The target is an ester cyclase from Haloglomus; the chain modelled here may be only one domain of it.

Target sequence: MDASTATPTTVRERLTEAWNDHDREAMAERYAEELAVPNAEPDTRSRAEQLDAEMAFFESFPDATATIQDLFAAPDGDRVFVRWHVTATHDGNFAGIAPTGNSLSYEEWALYEVADGHITGIRATRDSLEMLEQLDALDWPPEEGEGSW

Starting binder, an 86-residue helical minibinder: MKEKYKEIREKLLNDVSQLIFSVHENKTEEVIKLLRKIRELIKDFPKQYKVAEEALKKAEKGEPVDYFKLYRAVFYVINELNKLSQ

In silico complex, binder last:
Amino acid sequence: MDASTATPTTVRERLTEAWNDHDREAMAERYAEELAVPNAEPDTRSRAEQLDAEMAFFESFPDATATIQDLFAAPDGDRVFVRWHVTATHDGNFAGIAPTGNSLSYEEWALYEVADGHITGIRATRDSLEMLEQLDALDWPPEEGEGSW
Amino acid sequence: MKEKYKEIREKLLNDVSQLIFSVHENKTEEVIKLLRKIRELIKDFPKQYKVAEEALKKAEKGEPVDYFKLYRAVFYVINELNKLSQ
């Protein structure tokens, strides 16, 4: 309700709440229309594209839940750092991996830029190898046997 | 030679990490770009190279790609490069 008085940490906390509800509209209220994503190509992303990616994640992990571990604002007042931990069950196709029923547990580190109460930039990193390991995607050769490729 | 294997392994880890999310998010141009990089990095592993080449050709044609097979091929190479760099 108080988006007009929101600090970067409050905006980022509200995003976590909306994310945990898997609520596209509530998440949309946290984002500007365009986001800078400086380590991506292209280095911008529309609000709709960001929401589509998040909703696709929830299709694969319908019980996904994130817990903030660290949250603090930069001295300039325009940025907030978050470290959050995600838990989920792999119940849908993810990146071409058929549902395994396995548990997923990983950490994400991200820097968010905030202006006028809305997120305007995201720079995030996560351990994708850890995720693939939890989804049984690292074993070679396939079940049929070594060298059957 | 050991330092070159470490460098290739690090590039592979980075590229496959980006590939996973690019595939999931349907970023077709980025997927194709990453598949080209991965194919070249694993050219000395003929079985896995063939898997990457097939994935790239299908992606360029807009045909379904077996990404699970590709991930396993890439991680096999990553593990072998780790052994060779020890």
């Amino acid at each position: 309700m108080d988006a007009s008085t929101a600090t970067p940490t409050t905006v980022r906390e509200r995003l976590t709440e909306a994310w945990n509800d898997h609520d596209r509209e509530a998440m949309a209220e946290r984002y500007a229309e365009e986001l800078a994503v400086p380590n991506a190509e292209p280095d911008t992303r529309s609000r709709a594209e960001q929401l589509d990616a998040e909703m696709a994640f929830f299709e694969s992990f319908p019980d996904a839940t994130a817990t903030i571990q660290d949250l603090f604002a930069a001295p300039d007042g325009d940025r907030v750092f978050v470290r959050w931990h995600v838990t989920a069950t792999h119940d849908g196709n993810f990146a071409g991996i058929a549902p395994t029923g396995n548990s997923l547990s990983y950490e994400e580190w991200a820097l968010y830029e905030v202006a006028d109460g809305h997120i305007t930039g995201i720079r995030a990193t996560r351990d994708s190898l850890e995720m693939l390991e939890q989804l049984d995607a690292l074993d070679w050769p396939p079940e049929e046997g070594e060298g059957s490729w | 030679m050991k330092e070159k294997y470490k460098e290739i392994r690090e590039k592979l880890l980075n590229d496959v990490s980006q590939l996973i999310f690019s595939v999931h998010e349907n970023k077709t141009e980025e997927v194709i770009k990453l598949l080209r990089k991965i194919r070249e990095l694993i050219k000395d592993f003929p079985k896995q190279y063939k898997v990457a080449e097939e994935a790239l050709k299908k992606a360029e044609k807009g045909e379904p790609v077996d990404y699970f097979k590709l991930y396993r091929a890439v991680f096999y190479v990553i593990n072998e490069l780790n052994k060779l760099s020890q």

The structures and binding effects described below are all computed estimates, and only experiments could confirm them.

Trial 1 makes the double mutation F21Y/K47H in the starting design, and the result is a predicted loss. In the parent sequence, binder F21 sits on helix 1 against the target's F94, R126 and M131, while K47 on helix 3 lies only at the fringe, near target G147. The model does not settle on a reliable placement for the double mutant, so its new contacts can't be read. A hydroxyl may sit poorly among those largely greasy neighbours, but the two changes are not separated. The parent sequence stays as it was.

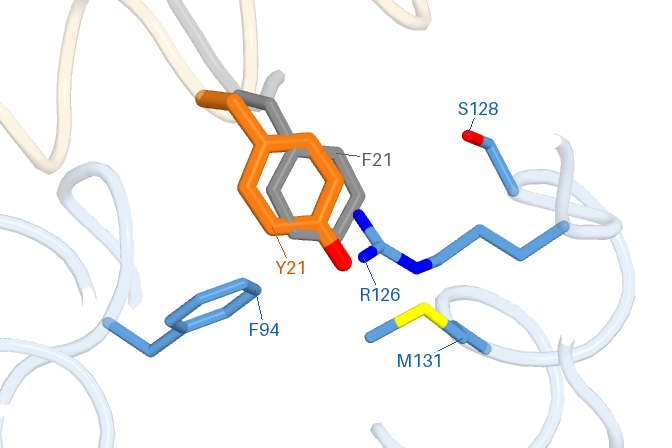
F21Y, with the original side chain in gray, the new one in orange and target residues F94, R126, S128 and M131 in blue. Only one of the repeated predictions is pictured each time, with dashes for its possible hydrogen bonds; the discussion ignores those that don't recur across predictions.

Trial 2 turns to another helix 1 position with S17Y, again a predicted loss. The binder's S17 only grazes target S128. Y17 does far more locally: it hydrogen-bonds to target R126 and lies against R126, S128, M131 and L132. Elsewhere, though, binder I20 loses L132, Q48 loses W140 and F68 loses I97, while A73 picks up W149. The larger side chain probably buys its own contacts at its neighbours' expense. S17 is kept.

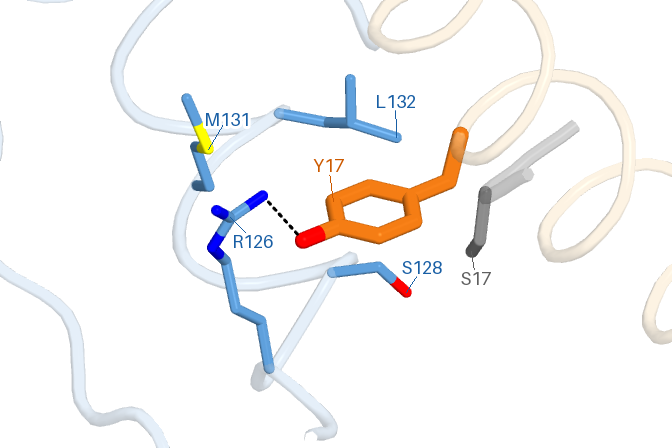
S17Y beside target residues R126, S128, M131 and L132.

In trial 3, helix 4 takes two mutations at once, Y71M/F75L, and the predicted loss is large. Binder Y71 hydrogen-bonds to the backbone of target A95 and covers A95 and I97; F75 sits against the target's L129, L132 and L138. Neither replacement has an aromatic ring, and methionine has no hydroxyl to keep up the hydrogen bond, which may be why the modelled complex is no longer reliable. Which mutation does the damage can't be told from this pair. Neither is carried forward.

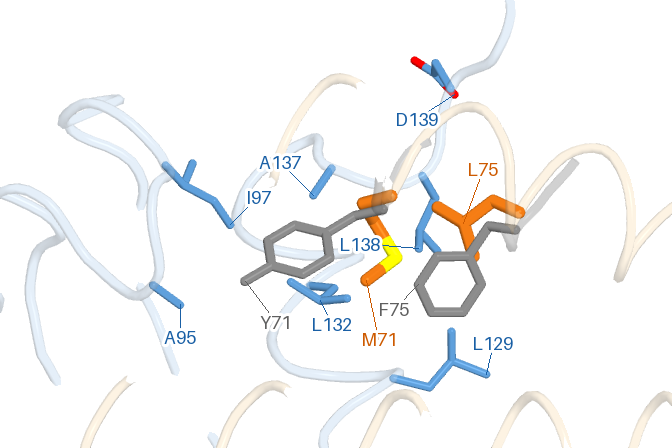
F75L and Y71M, laid onto the earlier design's pose, near target residues A95, I97, L129, L132, A137, L138 and D139.

Trial 4 is the single mutation H24F on helix 1, and it too brings a large predicted loss. In the parent sequence, binder H24 hydrogen-bonds to the backbone of target A56 and A95 and touches A56, F94 and A95. Phenylalanine keeps a ring but has no polar atom in its side chain, so neither hydrogen bond can survive. That is the likeliest reason the model loses a dependable arrangement. H24 stays.

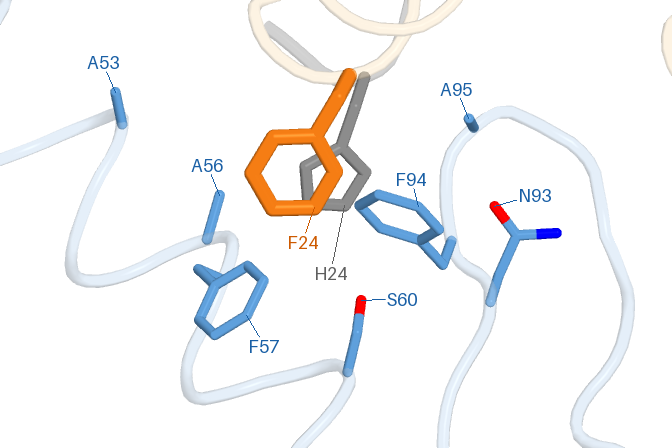
H24F, laid onto the earlier design's pose, near target residues A53, A56, F57, S60, N93, F94 and A95.

Trial 5 trims a helix 1 side chain slightly with I20V, and the prediction barely moves. Binder I20 lies against target F94, A95 and L132; V20 keeps F94 and L132 but no longer reaches A95. Away from the site, Q48 loses its contact with target W140. Valine is greasy and only a little smaller, which fits the near-neutral result. With no clear gain, the parent sequence keeps I20.

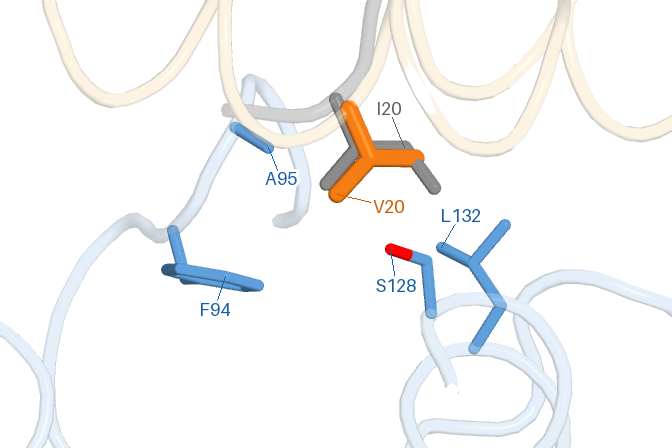
I20V against target residues F94, A95, S128 and L132.

Trial 6 returns to position 75 on helix 4, this time with F75Y alone, and gives a predicted gain. The new tyrosine holds on to target L129 and L138 but gives up L132. Binder Q48 also loses W140, and R72 loses a hydrogen bond to the backbone of D136. On this count the interface shrinks, so the listed contacts do not explain the improvement. F75Y is carried forward into the parent sequence.

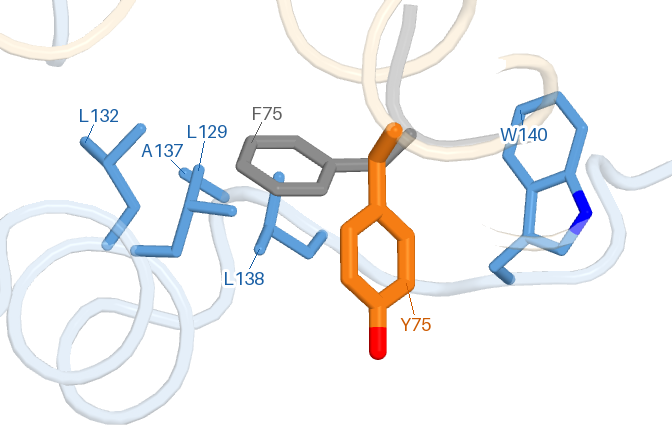
F75Y near target residues L129, L132, A137, L138 and W140.

N79Y, one turn further along helix 4, is the mutation in trial 7, and it is another predicted gain. Binder N79 has no lasting contact with the target, whereas Y79 lies against target W140 and P142. An aromatic side chain plausibly suits that tryptophan and proline better than a small polar one. Nearby, K47 now meets target E144, Q48 hydrogen-bonds to the E144 backbone and E30 touches E41, although R72 and Y76 both lose W140. N79Y joins F75Y in the parent sequence.

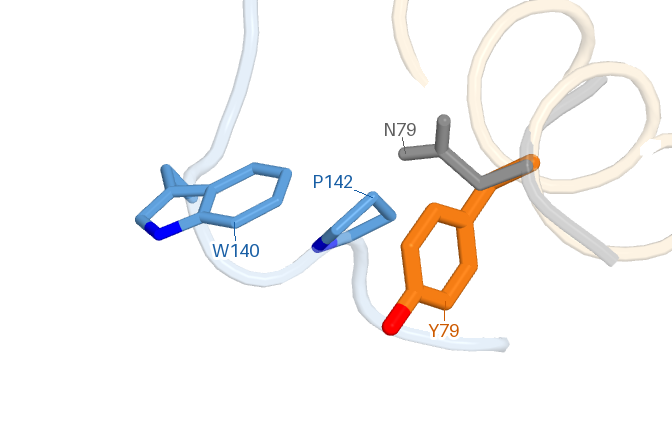
N79Y beside target residues W140 and P142.

Trial 8 goes to helix 3 with K47I, a predicted loss. Binder K47 lies against target E144 and W149; I47 keeps no lasting contact with either. The neighbouring Q48 also loses its hydrogen bond to the E144 backbone. Isoleucine has no positive charge to offer a glutamate, which probably accounts for part of the setback. K47 is retained.

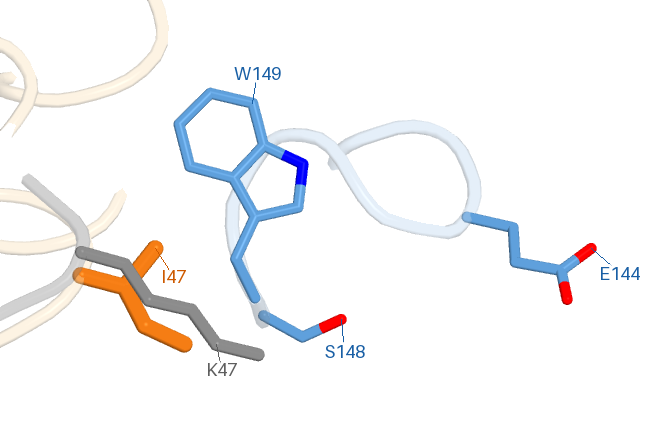
K47I near target residues E144, S148 and W149.

Trial 9 reverses the charge at the same position with K47E, and this is a predicted loss as well. E47 lets go of target E144 and W149, as a second negative charge beside a glutamate might be expected to do. Binder Q48 loses its hydrogen bond to the E144 backbone, and Y75 and Y76 both lose P142. There are gains elsewhere: F68 reaches I97, and R72 hydrogen-bonds to the D139 backbone and forms a salt bridge with E146. They do not make up the difference, and the parent sequence is unchanged.

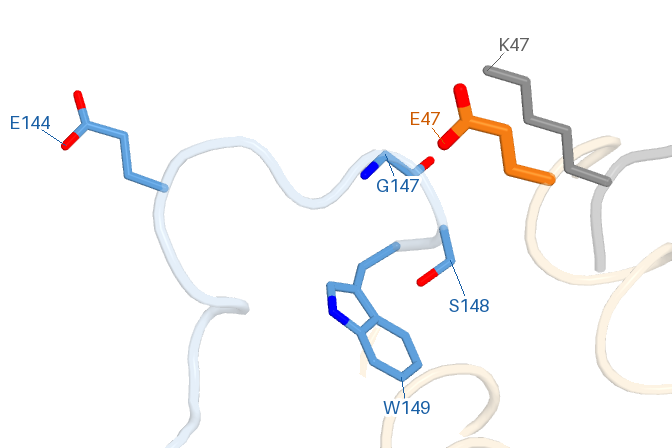
K47E near target residues E144, G147, S148 and W149.

Trial 10 pairs I20M on helix 1 with Q48E on helix 3, for a predicted loss. M20 keeps target F94 and L132 but drops A95. E48 trades the hydrogen bond to the E144 backbone for a hydrogen bond to, and contact with, W149. Binder S17, K47 and Y76 lose S128, E144 and E143 respectively. Adding negative charge near target glutamates may be unhelpful, but the pair leaves the blame unassigned. Neither mutation is kept.

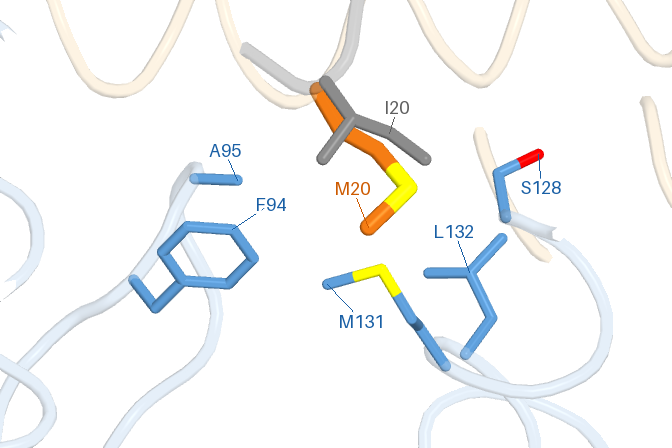
I20M near target residues F94, A95, S128, M131 and L132.

In trial 11 the double mutation is E30R/Y71K, and the predicted loss is large. Binder E30, on helix 2, touches target E41; Y71, on helix 4, hydrogen-bonds to the A95 backbone and lies against I97 and L132. The model finds no dependable placement for either new residue. Lysine brings charge and no ring to a mostly greasy spot, a likely problem, though E30R could also contribute. The parent sequence keeps E30 and Y71.

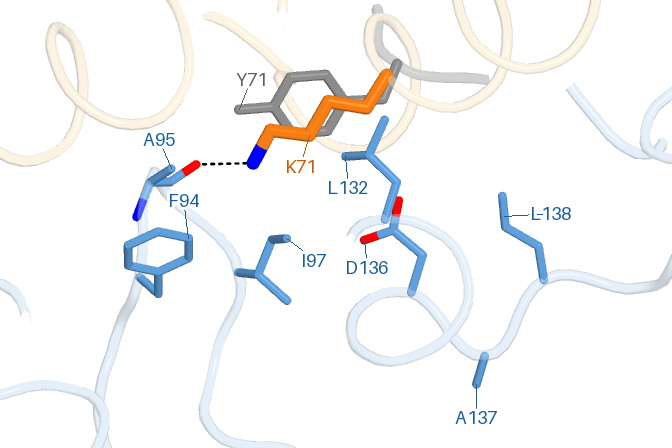
Y71K near target residues F94, A95, I97, L132, D136, A137 and L138.

Trial 12 revisits position 17 on helix 1 with S17N, a predicted gain. In the current parent sequence, binder S17 hydrogen-bonds to target S128. N17 hydrogen-bonds to the S128 backbone instead and also lies against that residue. Asparagine is longer than serine yet much smaller than tyrosine, which may let it fit here without crowding. Binder V16 gains L129, and Y75 gains W140 and a hydrogen bond to E133, while L13, E30 and R72 lose L129, E41 and D139. S17N is carried forward alongside F75Y and N79Y.

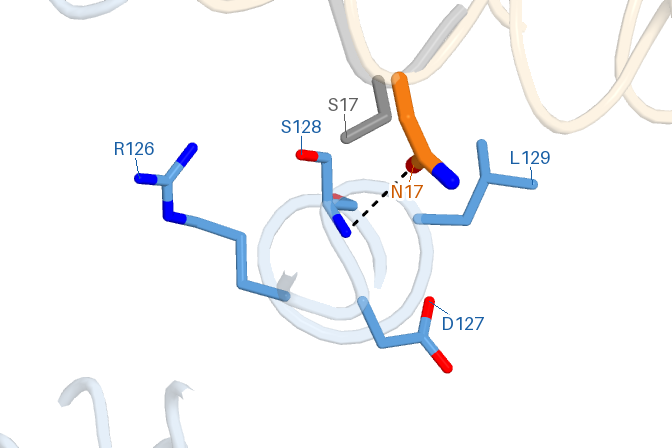
S17N near target residues R126, D127, S128 and L129.

Trial 13 tests position 71 by itself with Y71L, and the result is a large predicted loss. Binder Y71 hydrogen-bonds to the backbone of target A95 and covers A95, I97 and L132. Leucine is still greasy, but it lacks both the ring and the hydroxyl, and the model again fails to place the complex reliably. With no partner mutation to share the blame, this points to the tyrosine itself. Y71 stays.

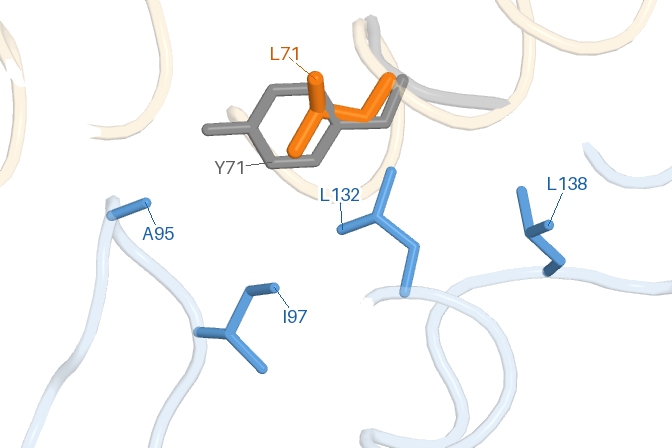
Y71L near target residues A95, I97, L132 and L138.

Trial 14 is R72Q on helix 4, a predicted loss even though its local contacts grow. Binder R72 touches only target L138 here; Q72 keeps L138, adds W149 and hydrogen-bonds to the D139 backbone. Glutamine carries no charge, and losing a positive one close to the target's D136 and D139 may matter more than those contacts. Other changes are mixed: Y67 gains G96 and Y75 gains L132, but V16 loses L129 and I20 loses S128. R72 is kept.

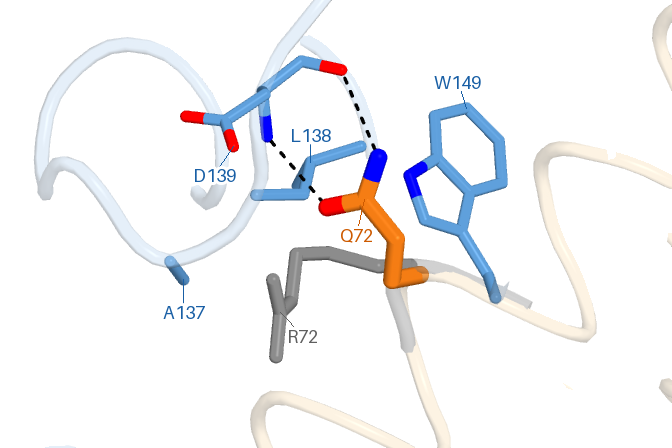
R72Q near target residues A137, L138, D139 and W149.

Trial 15 makes helix 3 greasier with Q48L, and the predicted loss is large. Binder Q48 hydrogen-bonds to the backbone of target E144. Leucine cannot, and it settles against W149 instead. K47 loses E144 as well, and Y75 loses both P142 and its hydrogen bond to E133; Y76 gains W149. The missing polar group is a reasonable explanation, though the size of the drop is more than these contacts alone would suggest. Q48 remains.

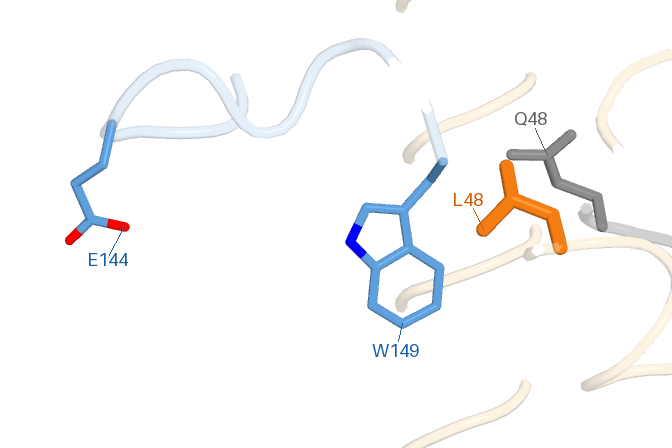
Q48L near target residues E144 and W149.

Trial 16 joins H24N on helix 1 to F68K on helix 4, and the pair gives a predicted gain. N24 keeps a hydrogen bond to the A95 backbone and contact with F94 and A95, and exchanges its link to the A56 backbone for a hydrogen bond to S60. K68 keeps target A137 and adds I97, while R72 gains a hydrogen bond to the A137 backbone. Asparagine, like histidine, can hydrogen-bond, which may be why position 24 accepts it. The credit can't be divided, and both mutations enter the parent sequence.

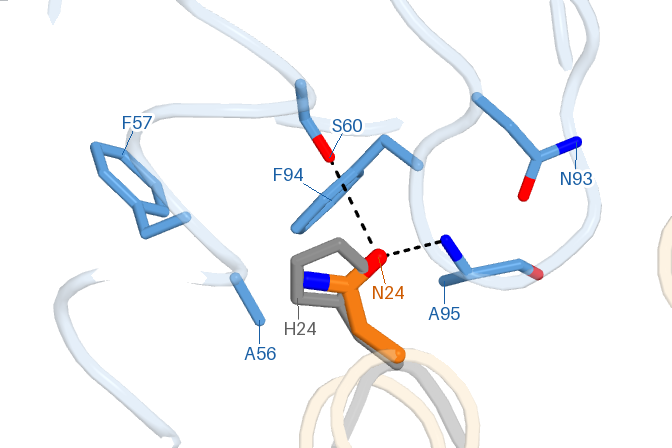
H24N near target residues A56, F57, S60, N93, F94 and A95.

Trial 17 combines I20M on helix 1 with Y75K on helix 4, a predicted loss. M20 keeps target F94, S128 and L132 and gains A95 and M131. K75 keeps only L138, giving up W140 and P142. Losing an aromatic ring beside that tryptophan and proline is a plausible cost, but the pairing prevents a firm verdict. Binder L13 and I78 gain L129, while N24 loses A95. I20 and Y75 are retained.

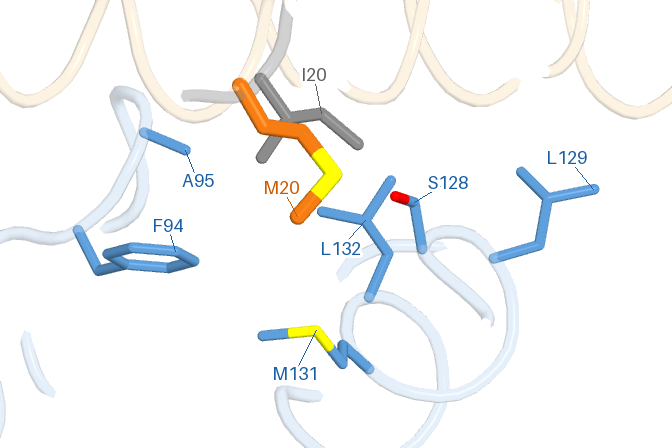
I20M near target residues F94, A95, S128, L129, M131 and L132.

Trial 18 swaps one positive side chain for another with K68R on helix 4, and the prediction is essentially unchanged. R68 keeps target I97 and A137 and adds a hydrogen bond to the D136 backbone; binder Q18 also reaches A40. Since the charge is the same, a small effect is unsurprising, and the extra contacts bring no clear benefit. K68 stays.

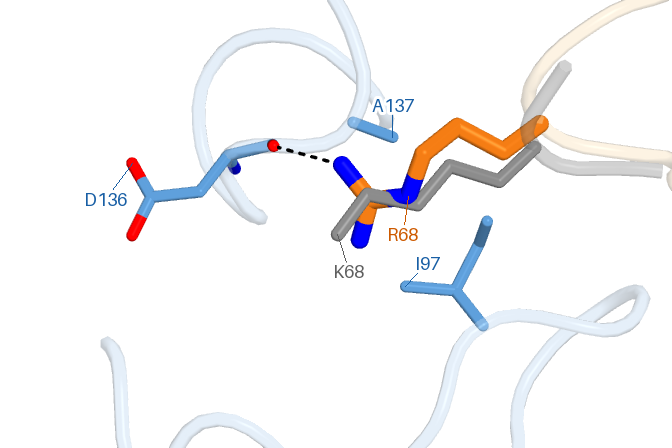
K68R near target residues I97, D136 and A137.

Trial 19 takes K68A together with E80D, both on helix 4, and the prediction again hardly shifts. A68 is left with only marginal contact with target A137 and L138. D80, where E80 had no lasting contact, now touches G147 and S148 and hydrogen-bonds to the S148 backbone. A loss at one site may offset a gain at the other, but the pair can't show that. Neither mutation is adopted.

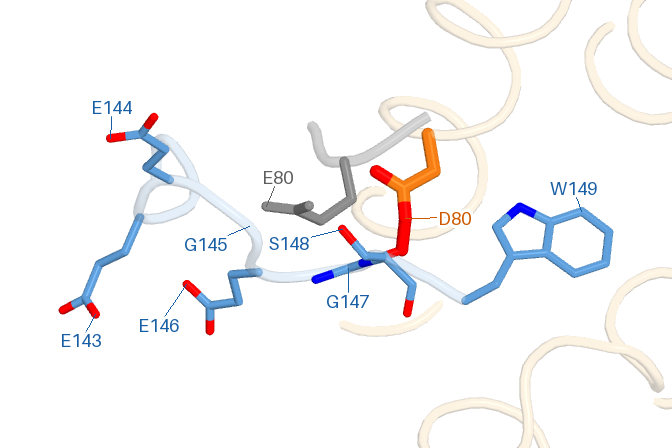
E80D near target residues E143, E144, G145, E146, G147, S148 and W149.

The best design is therefore the parent sequence left by trial 16, carrying S17N, H24N, F68K, F75Y and N79Y. Against the starting design it shows a large predicted gain.

Final sequence: MKEKYKEIREKLLNDVNQLIFSVNENKTEEVIKLLRKIRELIKDFPKQYKVAEEALKKAEKGEPVDYKKLYRAVYYVIYELNKLSQ

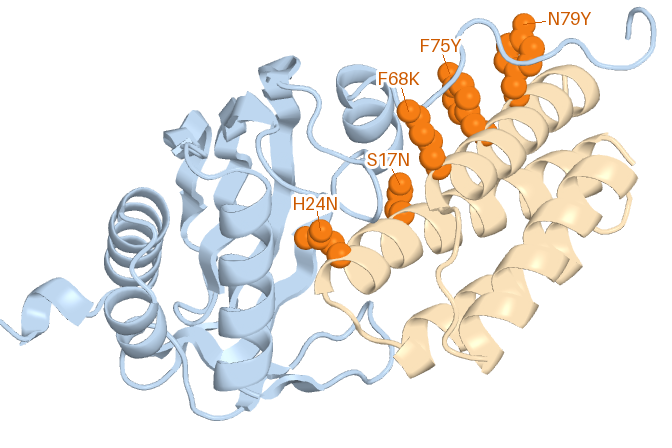
The whole final complex, target in pale blue and binder in pale orange, with the side chains that differ from the start as orange spheres.

For this target, the predictions favor a binder whose helices 1 and 4 carry most of the interface. On helix 4, position 71 wants tyrosine: leucine alone is strongly unfavorable, and methionine and lysine fail in pairs. Tyrosine is also favored at 75 and 79, near W140 and P142, although the gain at 75 isn't explained by its contacts. Position 72 favors arginine over glutamine, close to the target's acidic loop. Position 68 looks forgiving, since lysine and arginine score alike and alanine does no visible harm when paired with E80D.

On helix 1, position 24 needs a side chain that can hydrogen-bond: phenylalanine fails badly, while asparagine does well alongside F68K. Position 17 favors the modest, polar asparagine over bulky tyrosine. Position 20 accepts isoleucine or valine; methionine appears only in losing pairs, so its own effect is uncertain. Phenylalanine is the safer choice at 21, with the same caution about F21Y.

On helix 3, the predictions favor keeping lysine at 47, near E144, and glutamine at 48. Above all, they advise against greasy replacements where a side chain hydrogen-bonds to the target's backbone, and against added negative charge beside its glutamates.